Interface edits in a nanobody against an argininosuccinate lyase C-terminal domain-containing protein

The starting design is a nanobody (VHH) that sits with all three CDR loops and part of its framework against a largely helical surface of its target, an argininosuccinate lyase C-terminal domain-containing protein from Mesangiospermae. All structures and binding effects here are computed, and none has been tested by experiment.

Target sequence, possibly one domain of the protein: MGDSSASYIHLVHHLIEECIIFNMSKEECMETLSKHANIKPIITSTVWKELEKENREFFEAYTKSREAGSSEMVTKQRIQKMLFDLTQSGDNSTTTDDDGDESESDD

Starting binder sequence: QVQLQESGGGLVQPGGSLRLSCAASGSISGVFYVGWYRQAPGKQREPVAISSVFGLTYYAEPVKGRFTISRDNAQNKVYLQMNSLKPEDTAVYYCWLGDIFEGLESWGQGTQVTVSS

The predicted pose of the binder on its target:
């Protein structure tokens, strides 16, 4: 059951998390992932909307934080270093535990 | 600021299992990352397992396939199921929250895990 489609959606979820760490809007994320990762904007938009539906408390706070213009780059850099140390590109497996419309994946 | 308290550590033989629990004093449902770090004697504290608000999980290479992080937002708890434990897993394990808003981190006081025959 772990086919390339599930891995692709998992990658899109991961990349959206990176965009959120960089304080991007949905539209900025769509453009960035299209330009740098060759992900069709409709796919990014679809995944983003599903995340909003499932995580309303988080996205309400995120939107408020973006509108206030507040963000702390030092903490975001530390989070990115932590993820880099854990996930090391180049063959580390990744799965999610979301039971919505995907099988679970990790990393 | 959310306060964190770990439990579930102890002494276990190689190949054994432990389940760590972390109780948070407030809501974790909107917290971007929750997870576990560990620190072995004489070594730097290192991340072990991280769970995102969206349900993605990330593991350090030495623990992949053996450890499972889970998040219970309703009870404000984070768990680390540790299976097939090895002596090199011996460390103090710390619960951690990494909130991307306002640069806040919270750390527990740690729980000792000792794996020895």
């Amino acid at each position: 059951m772990g086919d390339s489609s599930a891995s692709y959606i998992h990658l899109v979820h991961h990349l959206i998390e990176e965009c959120i760490i960089f304080n991007m809007s949905k539209e900025e994320c769509m453009e960035t992932l299209s330009k740098h990762a060759n992900i069709k904007p409709i796919i990014t938009s679809t995944v983003w909307k599903e995340l909003e539906k499932e995580n309303r408390e988080f996205f309400e706070a995120y939107t408020k934080s973006r509108e206030a213009g507040s963000s702390e780059m030092v903490t975001k850099q530390r989070i990115q270093k932590m993820l880099f140390d854990l996930t090391q590109s180049g063959d580390n497996s990744t799965t999610t535990d979301d039971d919505g419309d995907e099988s679970e994946s990790d990393d | 600021q959310v306060q964190l308290q770990e439990s579930g550590g102890g002494l276990v033989q190689p190949g054994g299992s432990l389940r760590l629990s972390c109780a948070a004093s407030g809501s974790i449902s909107g917290v971007f990352y929750v997870g576990w770090y560990r620190q072995a004697p004489g070594k730097q504290r290192e991340p072990v397992a991280i769970s995102s608000v969206f349900g993605l999980t990330y593991y350090a290479e030495p623990v992949k396939g053996r450890f499972t992080i889970s998040r219970d937002n309703a009870q404000n708890k984070v768990y680390l199921q540790m299976n097939s434990l090895k002596p090199e897993d011996t460390a103090v394990y710390y619960c951690w929250l990494g909130d991307i808003f306002e640069g806040l981190e919270s750390w527990g006081q740690g729980t000792q895990v000792t794996v020895s025959s």

Numbering is sequential along each chain and follows no antibody scheme. Binder Phe32, Phe54 and Phe101 cover a hydrophobic patch around target Ile20 and Phe58, while binder Tyr33, Ser52 and Tyr58 hydrogen-bond to target Glu17. The framework rests against target Met82, and binder Glu105 forms a salt bridge with target Arg78. Each step edits the binder, starting from the best design so far.

Step 1, p.Leu56Tyr with p.Phe101Ile, is predicted to improve binding. In CDR2, Tyr56 gives up the leucine's contacts with target His14 and Glu17 but hydrogen-bonds to His13. In CDR3, Ile101 meets target Phe58, Ala61, Tyr62 and Ser65 as the phenylalanine did, suggesting that a ring is unnecessary there. Binder Ile100 also gains contact with target Ile20 and Ile21 and a backbone hydrogen bond to Ser71. Both edits are carried forward.

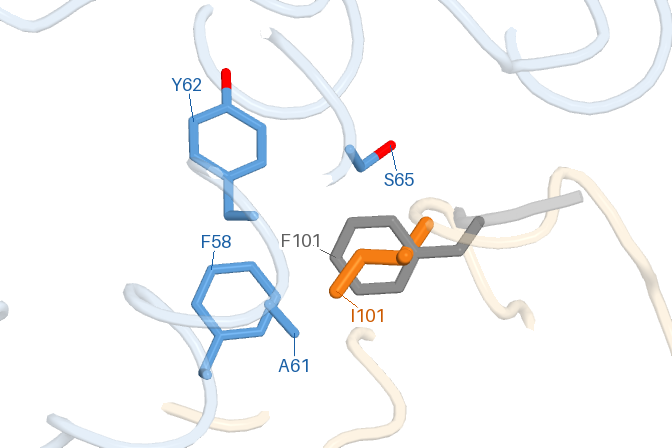
The p.Phe101Ile edit beside target Phe58, Ala61, Tyr62 and Ser65, with the old side chain gray, the new one orange and target residues blue. Here and below, any dashes link polar atoms that lie close in one sampled model; the description keeps to bonds found in a majority of the models.

Step 2 makes p.Gly30Pro and p.Tyr56Trp, and computed binding goes down sharply. Pro30 in CDR1 reaches target Glu57, where glycine only grazed Phe58. Trp56 lies against target His13 and Glu17 without the tyrosine's hydrogen bond, and binder Phe32 and Ile100 lose target Ile21. A stiffer loop or a bulkier ring could be responsible.

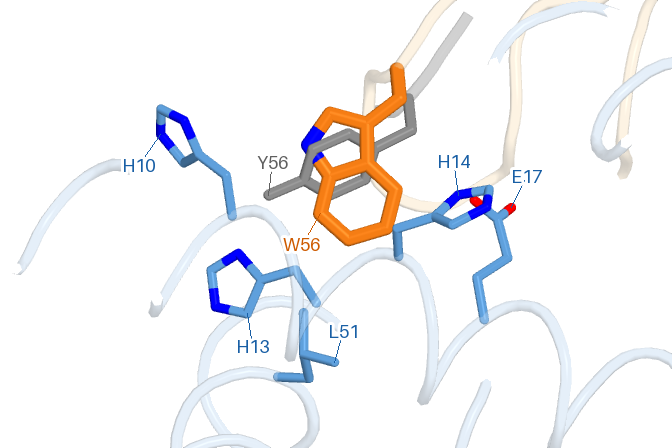
The p.Tyr56Trp edit near target His10, His13, His14 and Glu17.

Step 3, p.Tyr33Phe with p.Tyr58Phe, gives a design far less likely to bind, by the model. No reliable pose emerges. The edits remove only the hydroxyls from tyrosines that hydrogen-bonded to target Glu17, and for Tyr58 also to target His14, so at least one hydroxyl appears important in this arrangement.

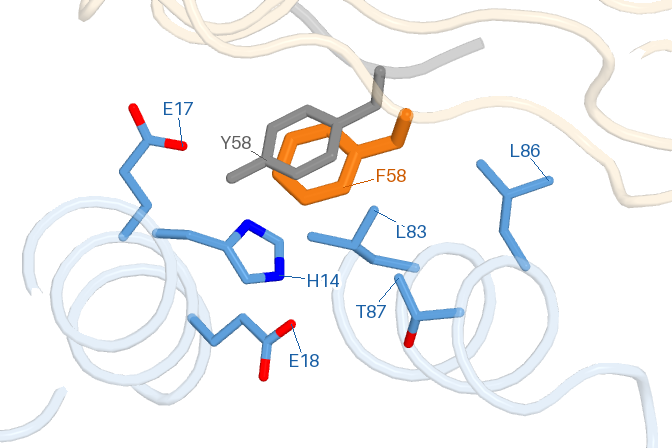
The p.Tyr58Phe edit with target His14, Glu17, Leu83 and Leu86.

Step 4, p.Phe32His with p.Phe54Ile, is predicted to impair binding greatly. Both phenylalanines lay against target Ile20 and Phe58, and the variant cannot be placed with confidence. A polar histidine and a smaller, branched isoleucine may cover this hydrophobic patch poorly.

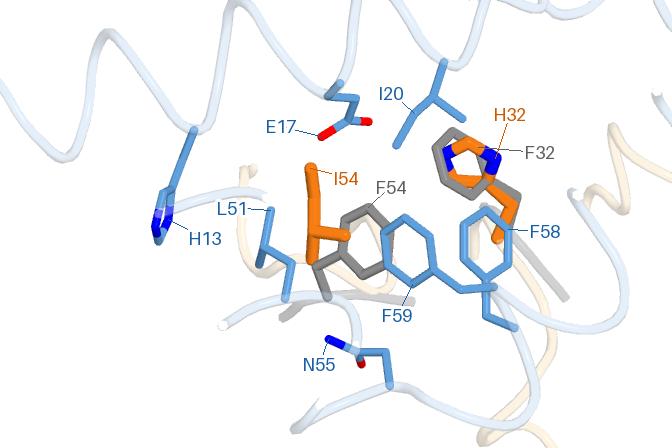
The p.Phe54Ile and p.Phe32His edits with target Glu17, Ile20, Leu51 and Phe58.

With p.Tyr33His and p.Leu104Arg in step 5, computed binding falls steeply. Tyr33 combined its bond to target Glu17 with packing against Ile21, Ile79, Met82 and Leu83, whereas binder Leu104 only brushed target Thr75. Histidine may not fill both of the tyrosine's roles, but the pose is uncertain and the added charge could also matter.

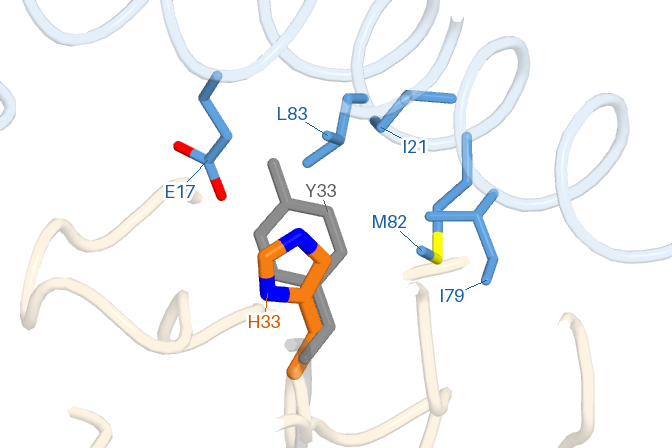
The p.Tyr33His edit among target Glu17, Ile21, Ile79 and Met82.

Step 6 combines p.Tyr33Pro, p.Ser52Leu and p.Ile100Tyr and is predicted to impair binding severely. The first two edits remove hydroxyl partners of target Glu17, and the third enlarges a side chain that sat against target Ile20 and Ile21. No dependable pose is available to show the new contacts.

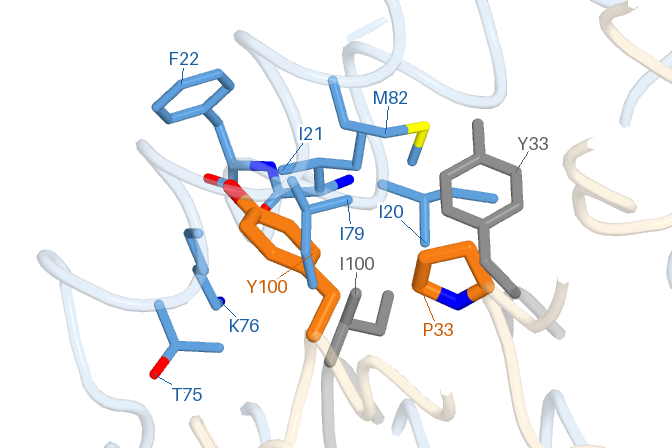
The p.Ile100Tyr and p.Tyr33Pro edits laid onto the earlier pose, with target Ile20, Ile21 and Ile79.

In step 7, p.Phe32Met and p.Ser52Gly make the design much less likely to bind, by the model. Met32 keeps the ring's partners, but Gly52 lacks the serine's hydrogen bond to target Glu17, and binder Tyr56 loses target His13. A new bond from binder Ser27 to target Glu57 apparently does not compensate.

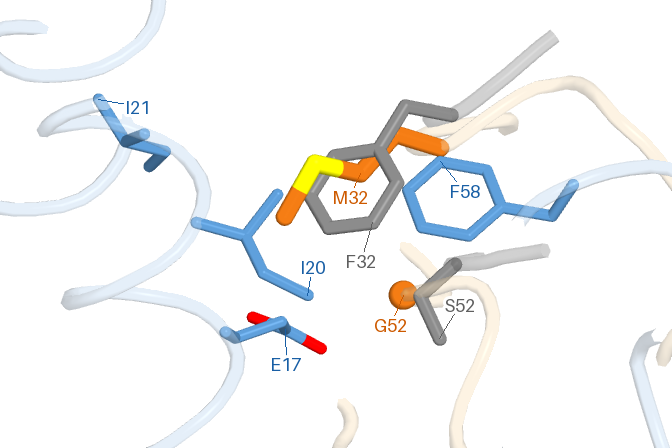
The p.Phe32Met and p.Ser52Gly edits with target Glu17, Ile20, Ile21 and Phe58.

Step 8 introduces p.Tyr33His, p.Asp99Tyr and p.Leu104Asn, and computed binding goes far down. The variant has no well-defined pose. Asp99 and Leu104 only skimmed target Ile79 and Thr75, respectively, so losing the closely engaged binder Tyr33 is the likelier cause, although it is not tested alone.

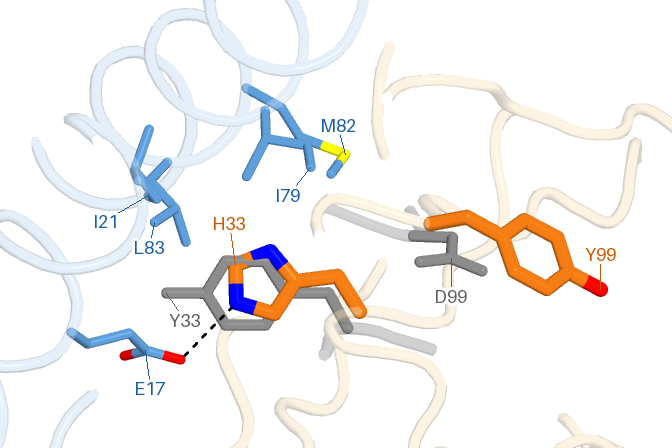
The p.Tyr33His and p.Asp99Tyr edits near target Glu17, Ile21 and Ile79.

Step 9 introduces p.Gly30Thr and p.Gly103Asn, and computed binding goes up. Thr30 rests against target Glu57 and Ala61, where glycine offered almost no contact. Asn103 keeps the backbone hydrogen bond to target Thr75 and adds contact with Glu72. The pose shifts, with binder Ser29 gaining a bond to target Glu57 and binder Ile100 losing its bond to target Ser71. Small polar side chains plausibly suit these acidic edges of the site. Both edits are kept.

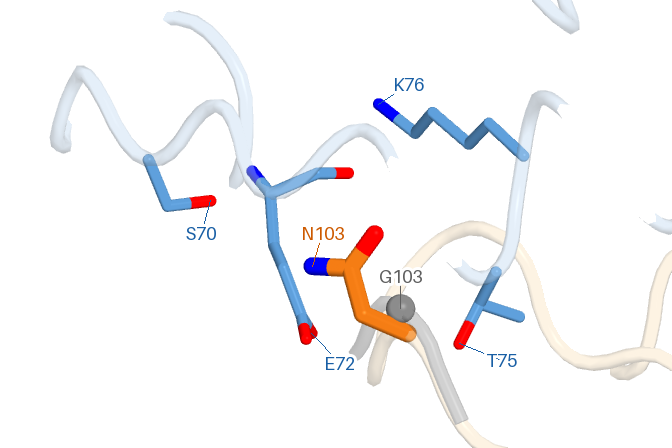
The p.Gly103Asn edit beside target Ser70, Glu72, Thr75 and Lys76.

Step 10 combines p.Ser52Arg, p.Tyr59Phe and p.Glu105Asp and is predicted to improve binding. Where serine hydrogen-bonded to target Glu17, Arg52 lies along that residue and forms a salt bridge with target Glu18. Binder Phe59 loses a marginal contact, and the shorter Asp105 loses the salt bridge to target Arg78. The pose shifts so that the backbone of binder Phe54 and Gly55 hydrogen-bonds to target Glu17, and the Phe54 ring reaches target Ile16, while binder Tyr33 largely withdraws. A closer match between CDR2 and this acidic helix may outweigh the losses. All three edits are carried forward.

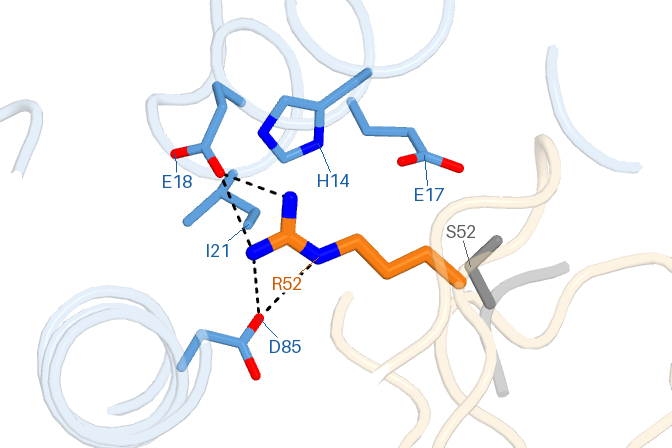
The p.Ser52Arg edit with target His14, Glu17, Glu18 and Ile21.

After p.Ser29Leu, p.Phe54His and p.Phe59Gln in step 11, the design is far less likely to bind, by the model. No trustworthy pose results. Leucine cannot reproduce a serine hydroxyl's bond to target Glu57, and histidine brings polarity to a position surrounded by target Ile16, Ile20 and Leu51. Binder Phe59 had no stable contact to lose.

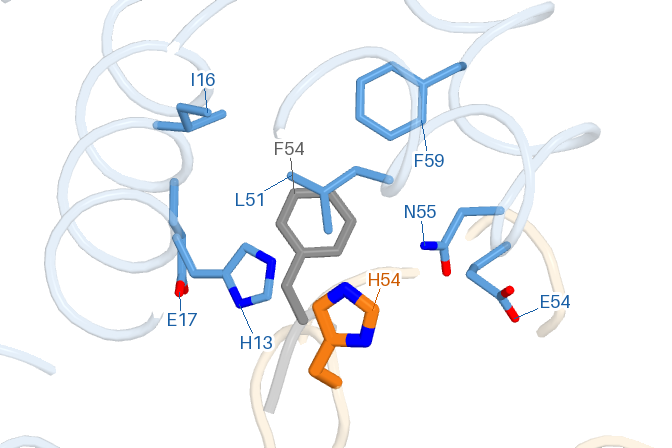
The p.Phe54His edit among target Ile16, Glu17, Leu51 and Phe59.

Step 12, p.Gly98Gln with p.Ile101Thr, is predicted to impair binding strongly. Gln98 makes a new contact with target Ile79, and Thr101 gains a backbone hydrogen bond to target Ser65 but leaves Phe58. In the shifted pose, binder Phe54 also loses target Ile16. The lost hydrophobic packing may be worth more than the additions.

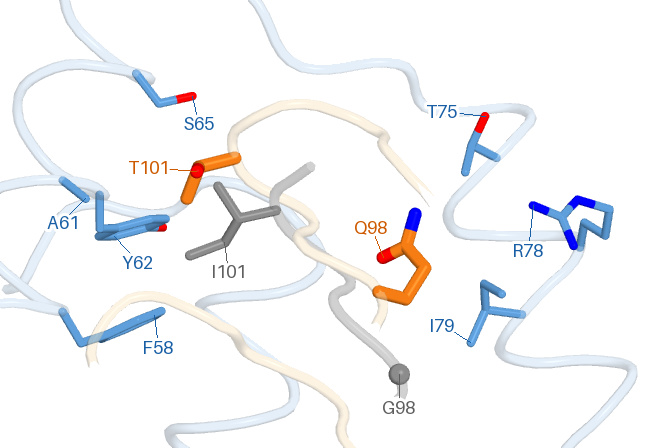
The p.Ile101Thr and p.Gly98Gln edits with target Phe58, Tyr62, Ser65 and Ile79.

With p.Tyr58Asn and p.Ile100Val in step 13, computed binding goes down. Tyr58 has no lasting contact in the best design so far, whereas Asn58 meets target Gln88. As the pose shifts, position 100 trades faint contacts with target Ile20 and Ile21 for equally faint ones around Arg78. These changes do not clearly explain the decline.

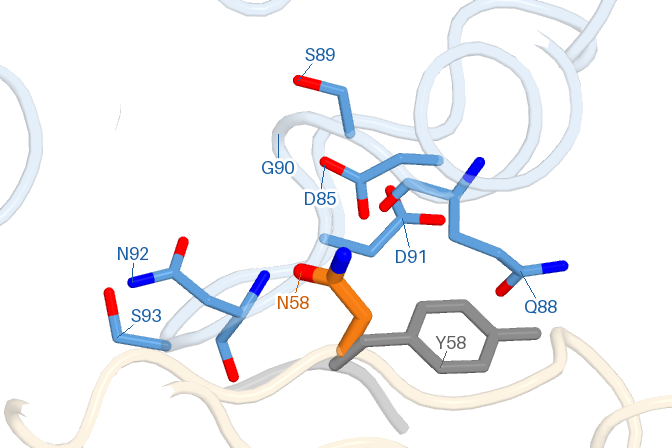
The p.Tyr58Asn edit near target Asp85, Gln88 and Asp91.

Step 14 makes p.Phe32Ile, p.Arg52Lys and p.Phe54His, and computed binding drops sharply. The binder adopts a different pose. Lys52 pairs with target Glu17 instead of Glu18 and hydrogen-bonds to His14. Binder Ile32 moves to target Glu18, and binder His54 finds no steady partner. Keeping a positive charge seems insufficient once both positions leave the hydrophobic patch.

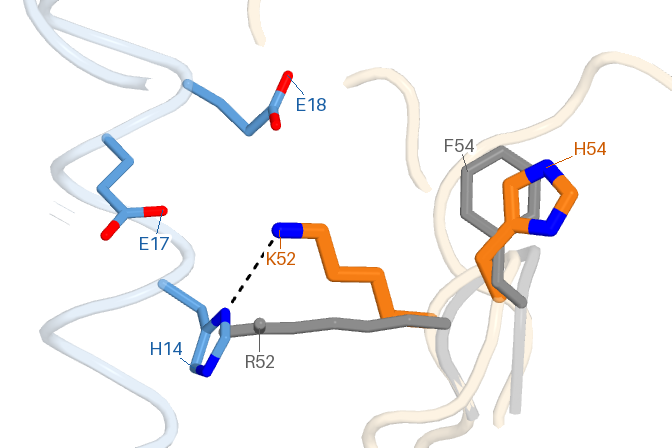
The p.Phe54His and p.Arg52Lys edits with target His14, Glu17 and Glu18, the old binder laid onto the new pose.

Step 15, p.Thr57Asn with p.Phe59Ala, is predicted to impair binding greatly. Neither position holds the target before or after, yet the pose shifts, binder Phe54 loses target Ile16, and binder Gly55 loses its bond to target Glu17. The effect may be indirect, through the shape of CDR2.

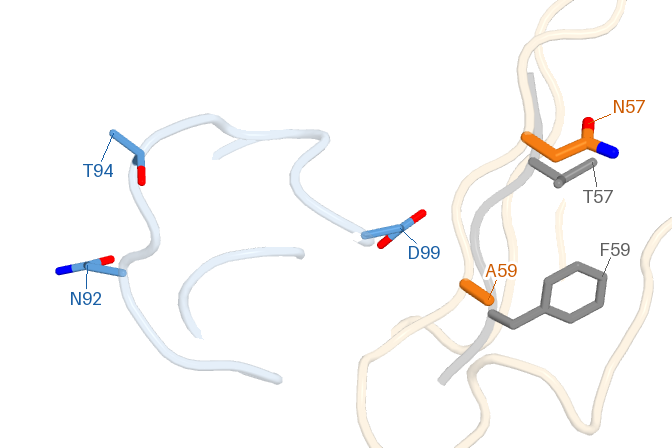
The p.Phe59Ala and p.Thr57Asn edits with target Asn92, Thr94 and Asp99.

In step 16, p.Thr30Pro, p.Tyr33Arg and p.Ile100Pro leave the design much less likely to bind, by the model. Thr30 lay against target Glu57 and Ala61, while the other two residues made only glancing contact around Ile21. The prolines may distort CDR1 and CDR3, but the pose is too uncertain to tell.

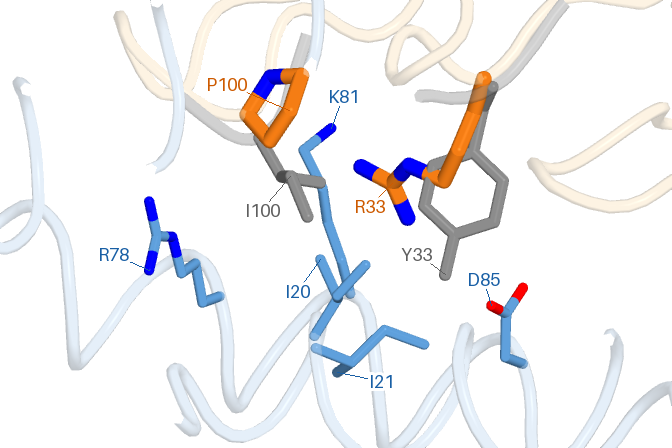
The p.Tyr33Arg and p.Ile100Pro edits laid onto the earlier pose, with target Ile20, Ile21 and Arg78.

Step 17 pairs p.Gly55Gln with p.Asp105Gln, and computed binding goes far down. Gln55 keeps the backbone bond to target Glu17 and adds a hydrogen bond to His13, while binder Gln105 gains target Met82. The pose shifts and binder Phe54 loses target Ile16, but the contacts otherwise explain little of so large a fall.

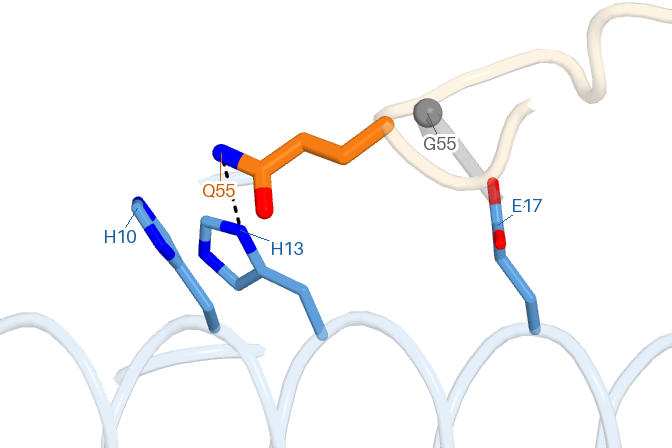
The p.Gly55Gln edit beside target His10, His13 and Glu17.

Step 18, p.Tyr33Val with p.Asn103Gln, is predicted to impair binding severely. Val33 grazes target Ile79 instead of Ile21. Binder Gln103 engages target Ser71, Glu72 and Thr75, whereas the asparagine no longer had a steady partner. The accompanying shift separates binder Phe54 from target Ile16 and breaks the bond from binder Gly55 to target Glu17, suggesting that CDR3 gains at the expense of CDR2.

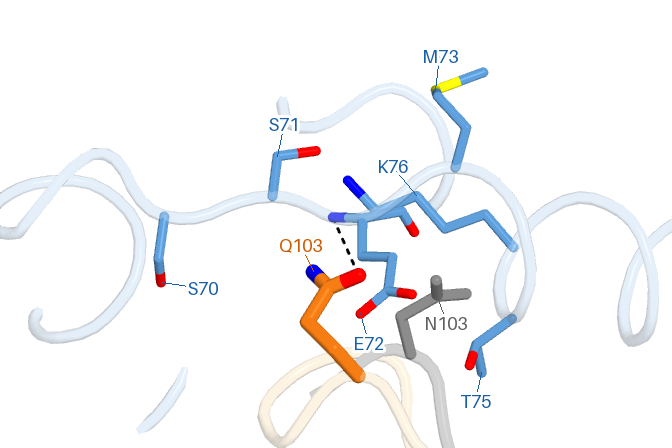
The p.Asn103Gln edit with target Ser71, Glu72 and Thr75, the old binder laid onto the new pose.

With p.Phe54Tyr and p.Tyr58Asn in step 19, computed binding goes down. Tyr54 touches target His13 and Leu51 and hydrogen-bonds to Glu17, but leaves Ile16, Ile20, Asn55, Phe58 and Phe59. Binder Asn58 gains target Leu86. In the shifted pose, binder Tyr33 regains target Glu17, while binder Arg52 loses its salt bridge and Gly55 its backbone bond. The added hydroxyl may fit the hydrophobic pocket poorly, although p.Tyr58Asn also accompanies the decline in step 13.

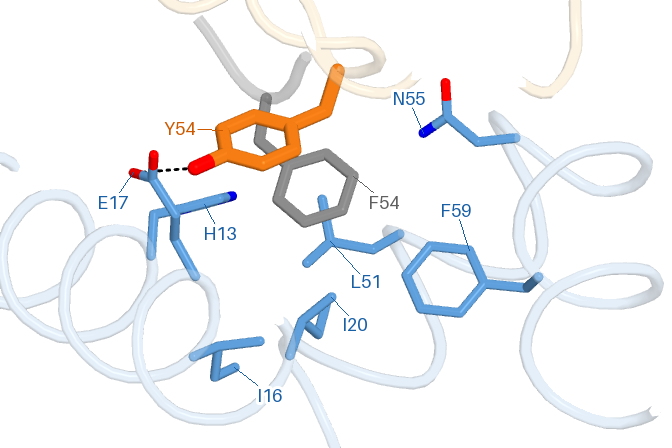
The p.Phe54Tyr edit among target His13, Ile16, Glu17, Ile20 and Leu51.

The best design overall comes from step 10 and carries p.Gly30Thr, p.Ser52Arg, p.Leu56Tyr, p.Tyr59Phe, p.Phe101Ile, p.Gly103Asn and p.Glu105Asp. It is predicted to bind far better than the starting design, and its interface is modeled with confidence.

Final binder sequence: QVQLQESGGGLVQPGGSLRLSCAASGSISTVFYVGWYRQAPGKQREPVAISRVFGYTYFAEPVKGRFTISRDNAQNKVYLQMNSLKPEDTAVYYCWLGDIIENLDSWGQGTQVTVSS

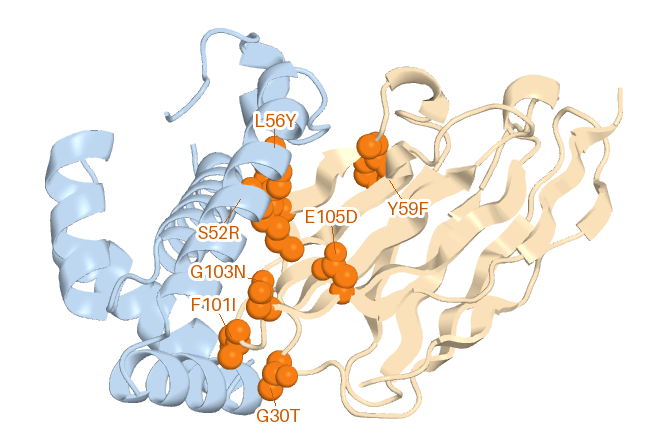
The whole final complex, with the target pale blue, the binder pale orange and the side chains that differ from the start as orange spheres.

Because the edits come in groups, preferences at single positions remain inferences. The predictions favor hydrophobic cover for the target surface around Ile20 and Phe58. Binder Phe54 fills the pocket reaching to target Ile16 and Leu51, with binder Phe32 and Val53 alongside and a nonpolar residue such as Ile101 extending toward target Tyr62. They also favor partners for the target's glutamates: binder Arg52 for target Glu18, the backbone of binder Phe54 and Gly55 for target Glu17, and the small polar binder residues Ser29 and Thr30 for target Glu57. Binder Tyr56 borders the site at target His14.

The predictions disfavor replacing the phenylalanine at binder position 32 or 54, making position 101 polar, or placing prolines at the loop positions tried. They also favor keeping binder Tyr33, Thr57 and aromatic residues at 58 and 59, even though these make little direct contact in the final pose. New contacts at the rim are not expected to help if they draw CDR2 away from target Ile16 and Glu17.